Side-chain replacements in a minibinder against a DUF4351 domain-containing protein

The target was a DUF4351 domain-containing protein from Cyanobacteriota.

Target sequence: MNLSPAYLQQREEWRQEAKQEGRQEGRQEGQLLLITSLLEGRFGSLDAELSGAVEKIAKFPIAERSQLLLSLGSLSREELLERLRNRE

Starting binder sequence: PSYLDQLAALGPEEAEEAQIVLKAILETTPEDEFDADEVAEAFEDFSKEEIEEVLNTVAQYIKDDKAPLRKLRRLYRHFDIPEPEFVSAQLAQ

Folding the sequences together gives this model.
Amino acid sequence: MNLSPAYLQQREEWRQEAKQEGRQEGRQEGQLLLITSLLEGRFGSLDAELSGAVEKIAKFPIAERSQLLLSLGSLSREELLERLRNRE
Amino acid sequence: PSYLDQLAALGPEEAEEAQIVLKAILETTPEDEFDADEVAEAFEDFSKEEIEEVLNTVAQYIKDDKAPLRKLRRLYRHFDIPEPEFVSAQLAQ
Repeated sequence: MNLSPAYLQQREEWRQEAKQEGRQEGRQEGQLLLITSLLEGRFGSLDAELSGAVEKIAKFPIAERSQLLLSLGSLSREELLERLRNRE
Repeated sequence: PSYLDQLAALGPEEAEEAQIVLKAILETTPEDEFDADEVAEAFEDFSKEEIEEVLNTVAQYIKDDKAPLRKLRRLYRHFDIPEPEFVSAQLAQ
């Protein structure tokens, strides 16, 4: 008994969707790693306050996150933390 | 994953992330280790106009730093994209 062409096409579509979901999850982890690396590069080892900033920054809309991260070198630690506090 | 690996995973719909990652590469890679051809390969799926927007945006954020700008200039030259005049002016000083 052969599987129908429609079933085989649907199975392949499910396989491709699963591969895309895996790439999306890797991008989310990669984003957190990127933000961590940028903060460590700017400020050195991250204390608890700066470590907590990583997930907050990751939740910003992309335009706001991009502006913040592109201008990170012009922000002091206190300016960054005040910006995050005011954003809440 | 390295910044270059992260850049290579981005397409033109993630241009803002590409700007962030490219800036990080330019600021952290020593000039004698920077390979413009290798970095340029990460933009394979971008059009020339999309690449120009990424490079011009990053240039604005590193405009006071000669070493990152010299590396960025090599990308402008790789893609045959005219660099902004402020880049030329900064590097001429």

All structures were computer models, and every effect on binding was predicted from them rather than measured.

The replacement Gln19→Met, in helix 2 of the binder, was predicted to leave binding about the same. Gln19 had rested against target Leu70, whereas the methionine only grazed it, and the binder shifted its position on the target. A more hydrophobic side chain thus brought no evident benefit, and the starting design remained the parent.

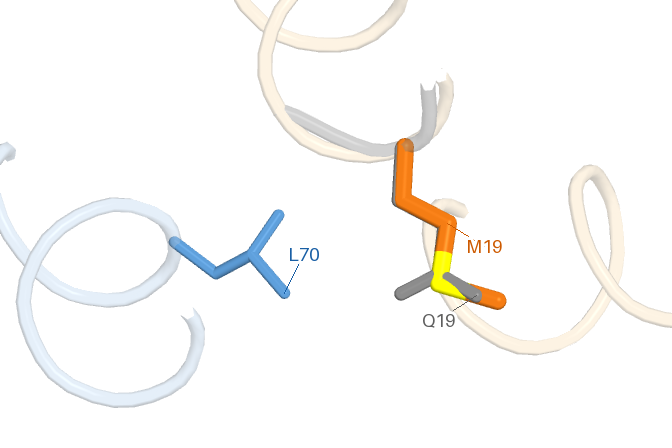
Gln19→Met near target Leu70, with the parent laid onto the mutant's pose, the old side chain in gray, the new one in orange and the target residue in blue. In every panel, a dashed line is a polar contact in that particular model; a bond that most other predictions lack is treated as absent in the text.

Predicted affinity following Glu14→Asp + Glu17→Leu increased greatly over the parent. In the binder's loop, Asp14 kept the salt bridge to target Arg27 and also packed against it. In helix 2, position 17 exchanged its contact with target Ile62 and its salt bridge to Arg65 for packing against target Gln31 and Leu34. Binder Tyr3 also gained a hydrogen bond to the backbone of target Ser37. Covering Leu34 with a nonpolar side chain plausibly helped, but neither replacement was tested alone. Both were carried forward.

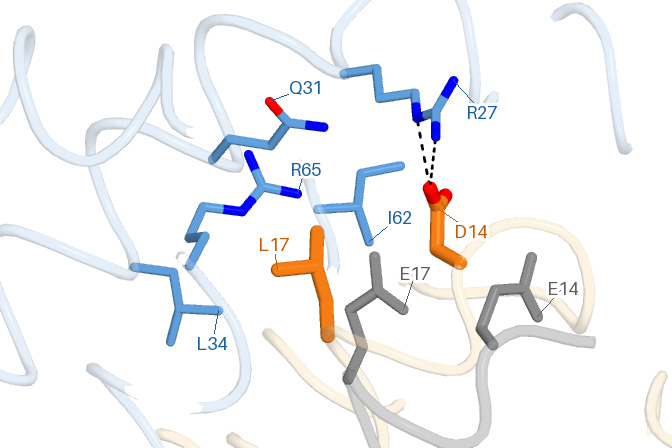
Glu14→Asp + Glu17→Leu with target Arg27, Gln31, Leu34, Ile62 and Arg65.

Calculations indicated that Ala9→Met + Glu16→Arg strongly disfavored complex formation. Met9, in helix 1 of the binder, made a backbone hydrogen bond with target Arg23. Arg16, in helix 2, lay against target Ile62 and Ala63 but lost the glutamate's salt bridge to target Arg65. Placing a positive charge near that arginine was a likely cause, although a contribution from Met9 could not be excluded. The parent was kept.

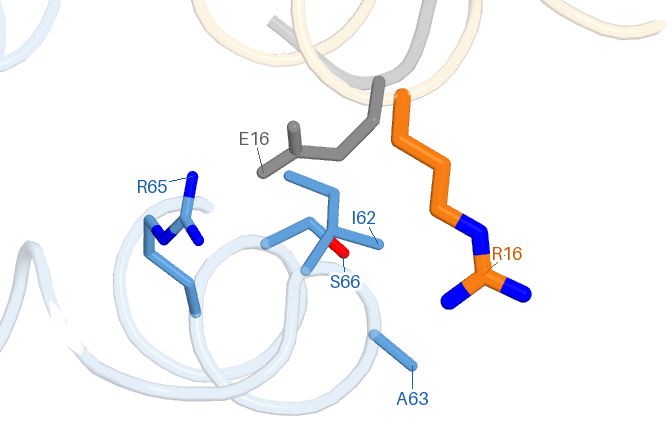
Glu16→Arg with target Ile62, Ala63, Arg65 and Ser66.

The Tyr3→Phe mutant was predicted to underperform the parent by a wide margin. In helix 1 of the binder, Tyr3 had contacted target Leu38 and hydrogen-bonded to the backbone of target Ser37. Phenylalanine retains the ring but lacks the hydroxyl, which suggested that the hydrogen bond helped to seat this helix. The mutant could not be placed reliably on the target, leaving its contacts unknown, and it was discarded.

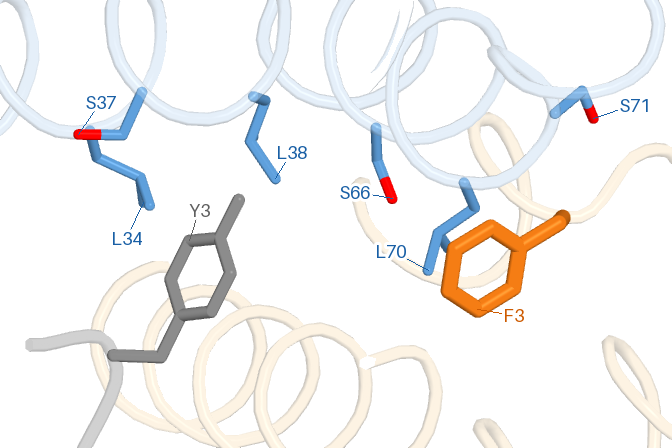
Tyr3→Phe laid onto the parent's pose, with target residues including Leu34, Ser37 and Leu38.

When Glu16→Leu was introduced into the binder, predicted affinity fell sharply. Glu16 had combined packing against target Ile62 with a salt bridge to target Arg65, and leucine could supply only the former. No dependable model of the complex emerged, but the result implied that losing the acidic group was costly even without a charge reversal. Glu16 was retained.

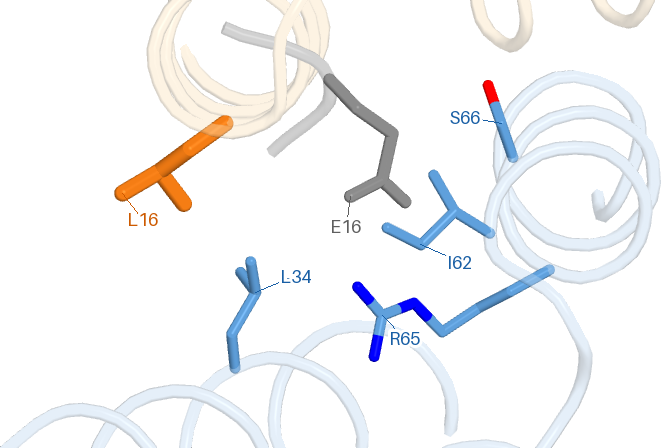
Glu16→Leu laid onto the parent's pose, with target Leu34, Ile62, Arg65 and Ser66.

Adding Val21→Ala to helix 2 of the binder was predicted to make binding tighter. Alanine still contacted target Leu34, as valine had, and the gains appeared in helix 1. Binder Tyr3 now packed against target Ser37, while binder Gln6 touched target Leu33 and hydrogen-bonded to the backbone of Leu34. The smaller side chain may have let the neighboring helix settle closer to the target. This mutant became the parent.

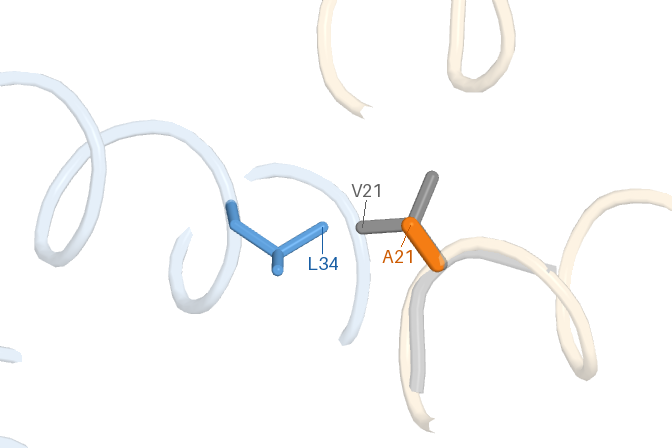
Val21→Ala with target Leu34.

Relative to the new parent, computed affinity decreased following Tyr3→Leu + Gln6→Ala. Binder Leu3 still met target Ser37 and Leu38, and binder Ala6 still met target Leu33 and Leu34. However, the hydrogen bonds from both positions to Ser37 disappeared, as did that from position 6 to the Leu34 backbone. Nonpolar contact alone seemed a poor substitute along helix 1, though the cost could not be divided between the replacements. Neither was kept.

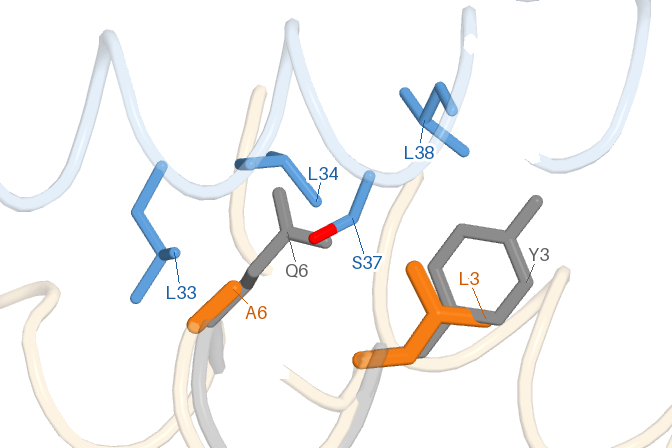
Tyr3→Leu + Gln6→Ala with target Leu33, Leu34, Ser37 and Leu38, the parent being laid onto the mutant's pose.

In the calculations, Ala21→Phe weighed heavily against complex formation. Binder Ala21 had sat against target Leu34, whereas the mutant yielded no trustworthy bound arrangement. Since alanine had also surpassed valine here, the simplest inference was that the space beside Leu34 suited a small side chain and could not accommodate an aromatic ring. Alanine stayed in place.

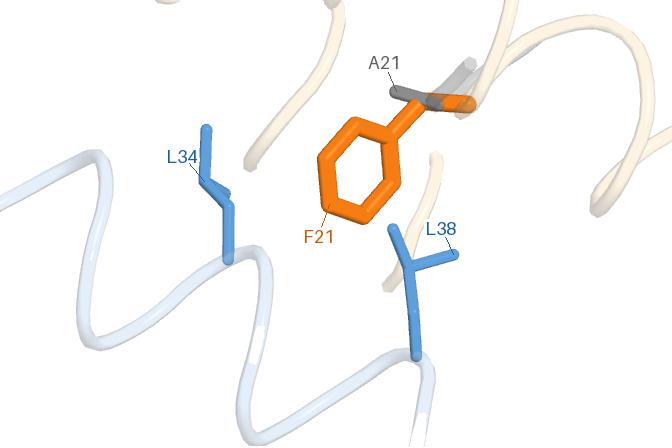
Ala21→Phe with target Leu34 and Leu38.

On assessment, Tyr3→Phe + Lys23→Ala fell short of the parent in predicted binding. Binder Phe3 preserved the contacts with target Leu34, Ser37 and Leu38 but lost the hydrogen bond to the Ser37 backbone. In helix 2, Lys23 had lain along target Leu70 and hydrogen-bonded to its backbone, whereas alanine scarcely reached it. Either loss could have contributed, and the first agreed with the earlier result for Tyr3→Phe alone. The parent was unchanged.

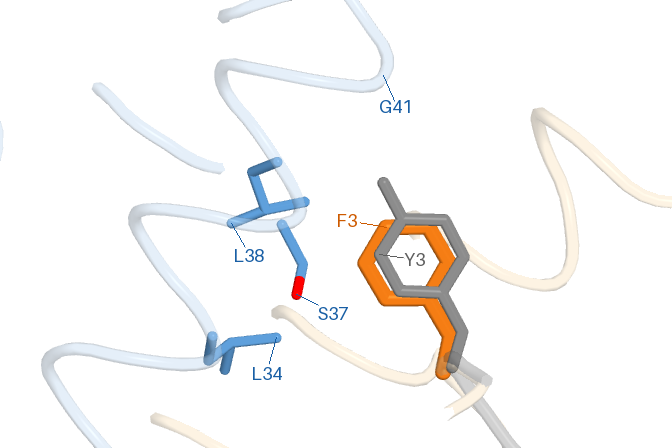
Tyr3→Phe with target Leu34, Ser37, Leu38 and Gly41.

With Tyr61→Met in helix 4 of the binder, modelled affinity dropped steeply. Both side chains contacted target Leu70, so the local contacts did not explain the result. Farther away, binder Pro1 and Gln6 lost touch with target Leu33, and Tyr3 lost its hydrogen bond to target Ser37, while new contacts formed with target Arg27, Gln31 and Arg65. A flexible chain may have supported the binder's orientation less well than a rigid ring. Tyr61 was kept.

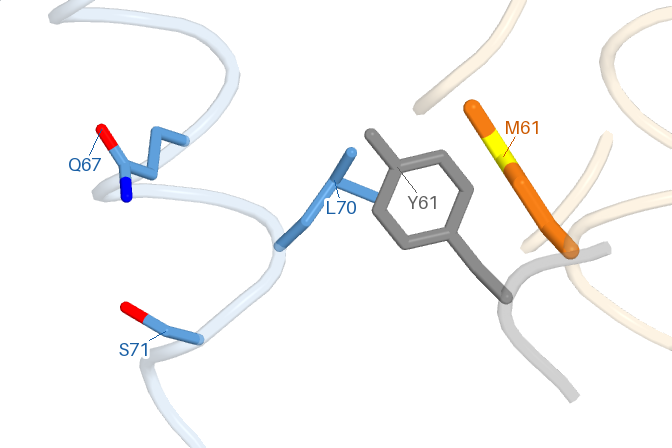
Tyr61→Met with target Gln67, Leu70 and Ser71.

Introducing Ile20→Ala into helix 2 of the binder was predicted to strengthen binding. Isoleucine had packed among target Leu34, Leu38, Leu69 and Leu70, and alanine only brushed the last three. Meanwhile, binder Asp14 gained a hydrogen bond to target Gln31, and binder Leu17 reached target Arg65. Removing hydrophobic contact usually carries a cost, but here the reduced bulk may have allowed a better fit nearby. The mutant was adopted as the parent.

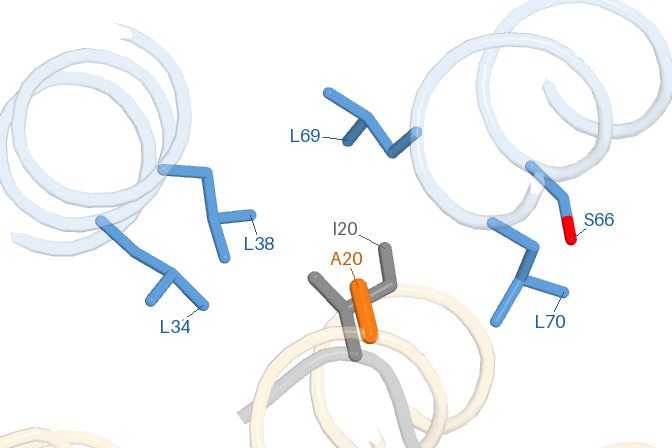
Ile20→Ala with target Leu34, Leu38, Ser66, Leu69 and Leu70.

Predicted affinity was maintained at about the parent's level after Glu13→Asp. This binder loop residue traded packing against target Arg27 for a backbone hydrogen bond with the same residue. With the negative charge preserved, side-chain length appeared to matter little, and the replacement was not carried forward.

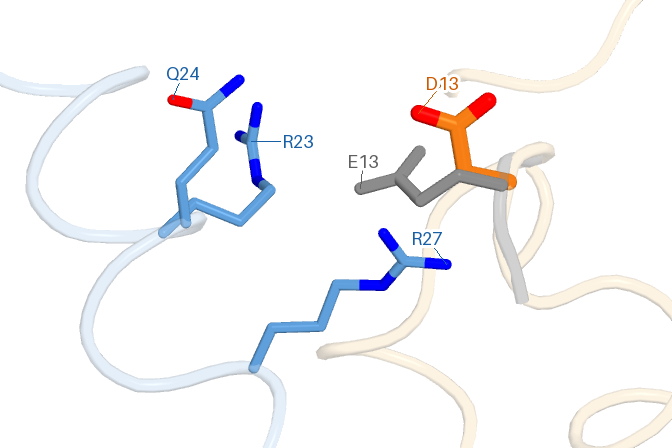
Glu13→Asp with target Arg23, Gln24 and Arg27.

Calculations showed Leu10→Phe to be roughly neutral toward complex formation. Leu10, in the binder's loop, had made only marginal contact with target Leu34, whereas the larger ring lay against both Gly30 and Leu34 of the target. There was apparently room for bulk here, but the added contact brought no clear advantage, and the parent was retained.

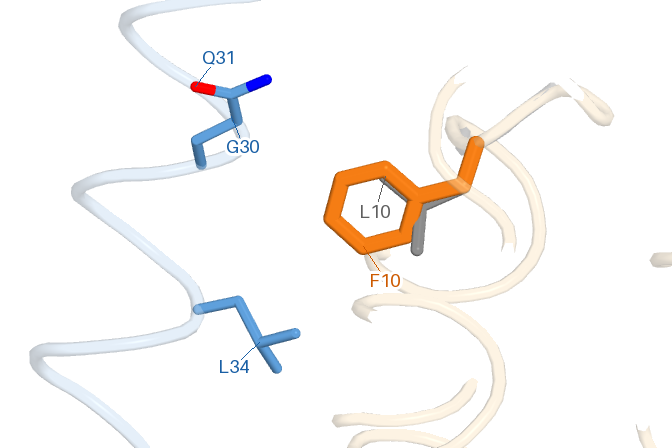
Leu10→Phe with target Gly30, Gln31 and Leu34.

The Gln6→Val + Leu10→Glu mutant performed far worse than the parent in the predictions. No reliable binding geometry was obtained. Valine could not reproduce the side-chain hydrogen bonding of binder Gln6, which had engaged target Ser37 and the Leu34 backbone, and its branched shape is less favorable in a helix. Binder Glu10 would also have brought a charge near the nonpolar target Leu34. Either effect might have been responsible, and both replacements were dropped.

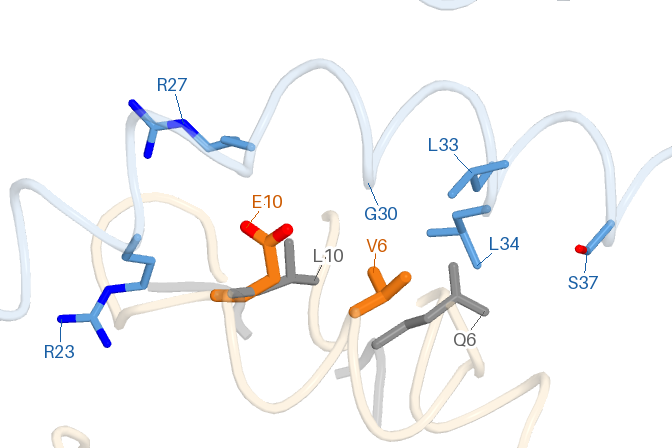
Gln6→Val + Leu10→Glu with target Arg23, Arg27, Gly30, Leu33, Leu34 and Ser37.

When Glu16→Lys was placed in the binder, computed affinity fell greatly. Lysine maintained the packing against target Ile62 and Ser66 and added a backbone hydrogen bond with Ser66, but the salt bridge to target Arg65 was gone. Binder Leu17 also moved from target Leu34 and Arg65 to Ile62. Together with the arginine and leucine mutants, this pointed to a need for negative charge at position 16. The mutant was set aside.

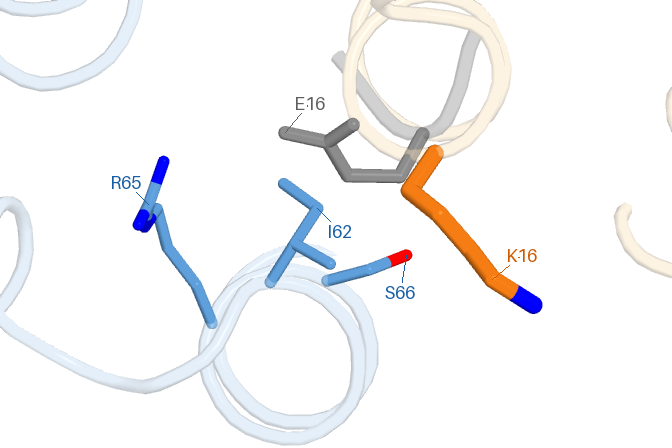
Glu16→Lys with target Ile62, Arg65 and Ser66.

Adding Glu16→Asp to the binder was predicted to make little difference to binding. Although shorter, aspartate preserved both the salt bridge to target Arg65 and the contacts with target Ile62 and Ser66. This supported the inference that charge mattered more than length at this position. The parent kept its glutamate.

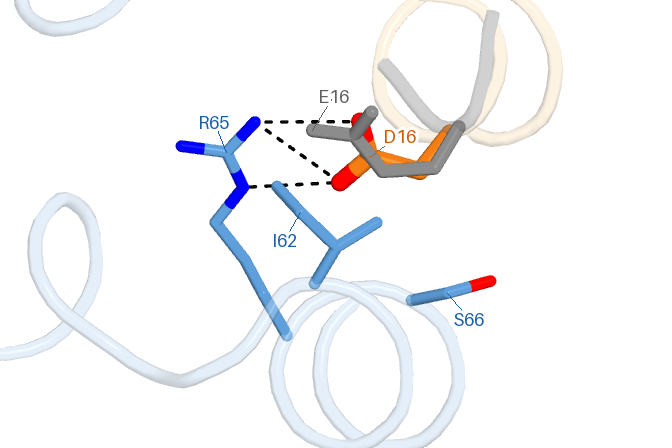
Glu16→Asp with target Ile62, Arg65 and Ser66.

Modelled affinity following Tyr61→His stayed close to that of the parent. The binder's histidine rested on target Leu70 as the tyrosine had. Given the poor result with methionine, a flat aromatic ring seemed to be the useful feature at this position. The replacement was not adopted.

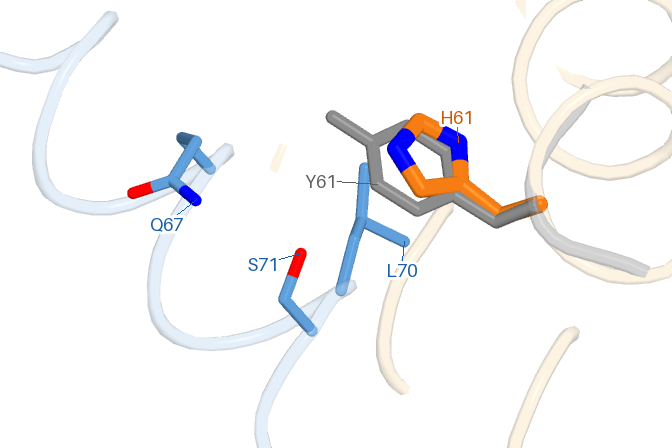
Tyr61→His with target Gln67, Leu70 and Ser71.

The best design overall carried Glu14→Asp + Glu17→Leu + Ile20→Ala + Val21→Ala. It was predicted to bind far better than the starting design, and its interface was modelled with confidence.

Final binder sequence: PSYLDQLAALGPEDAELAQAALKAILETTPEDEFDADEVAEAFEDFSKEEIEEVLNTVAQYIKDDKAPLRKLRRLYRHFDIPEPEFVSAQLAQ

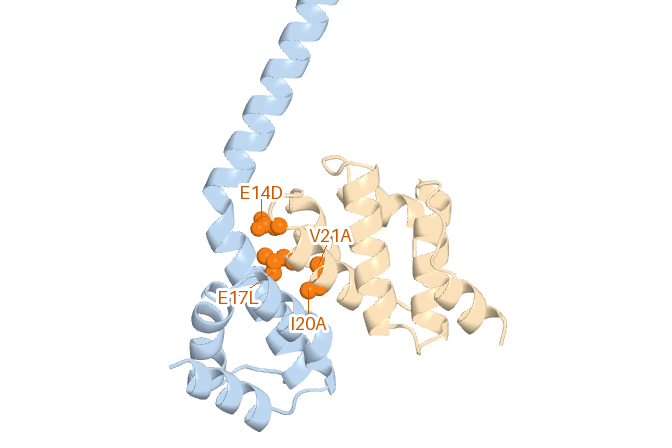
The final complex, with the target in pale blue, the binder in pale orange and the side chains that differ from the start as orange spheres.

Taken together, the predictions favored a binder that covered the target's leucine-rich helical surface with side chains of modest size, flanked by specific polar contacts. On binder helix 2, this meant alanine at positions 20 and 21 and an acidic residue, glutamate or aspartate, at position 16 opposite target Arg65. Binder Leu17 against target Leu34 and binder Asp14 against target Arg27 were favored as a pair. Tyr3 was preferred for its apparent role in hydrogen bonding to the target Ser37 backbone, and position 61 suited an aromatic ring against target Leu70. The hydrogen bonds of binder Gln6 and Lys23 also appeared worth preserving, although these residues were changed only in double mutants.

The predictions argued against a nonpolar or positive residue at binder position 16, bulk at 21, methionine at 61 and removal of the hydrogen-bonding groups of Tyr3 and Gln6. The single replacements at positions 10, 13 and 19 made little difference. More contact at one position did not reliably mean tighter predicted binding, and both single replacements that improved the design made a side chain smaller.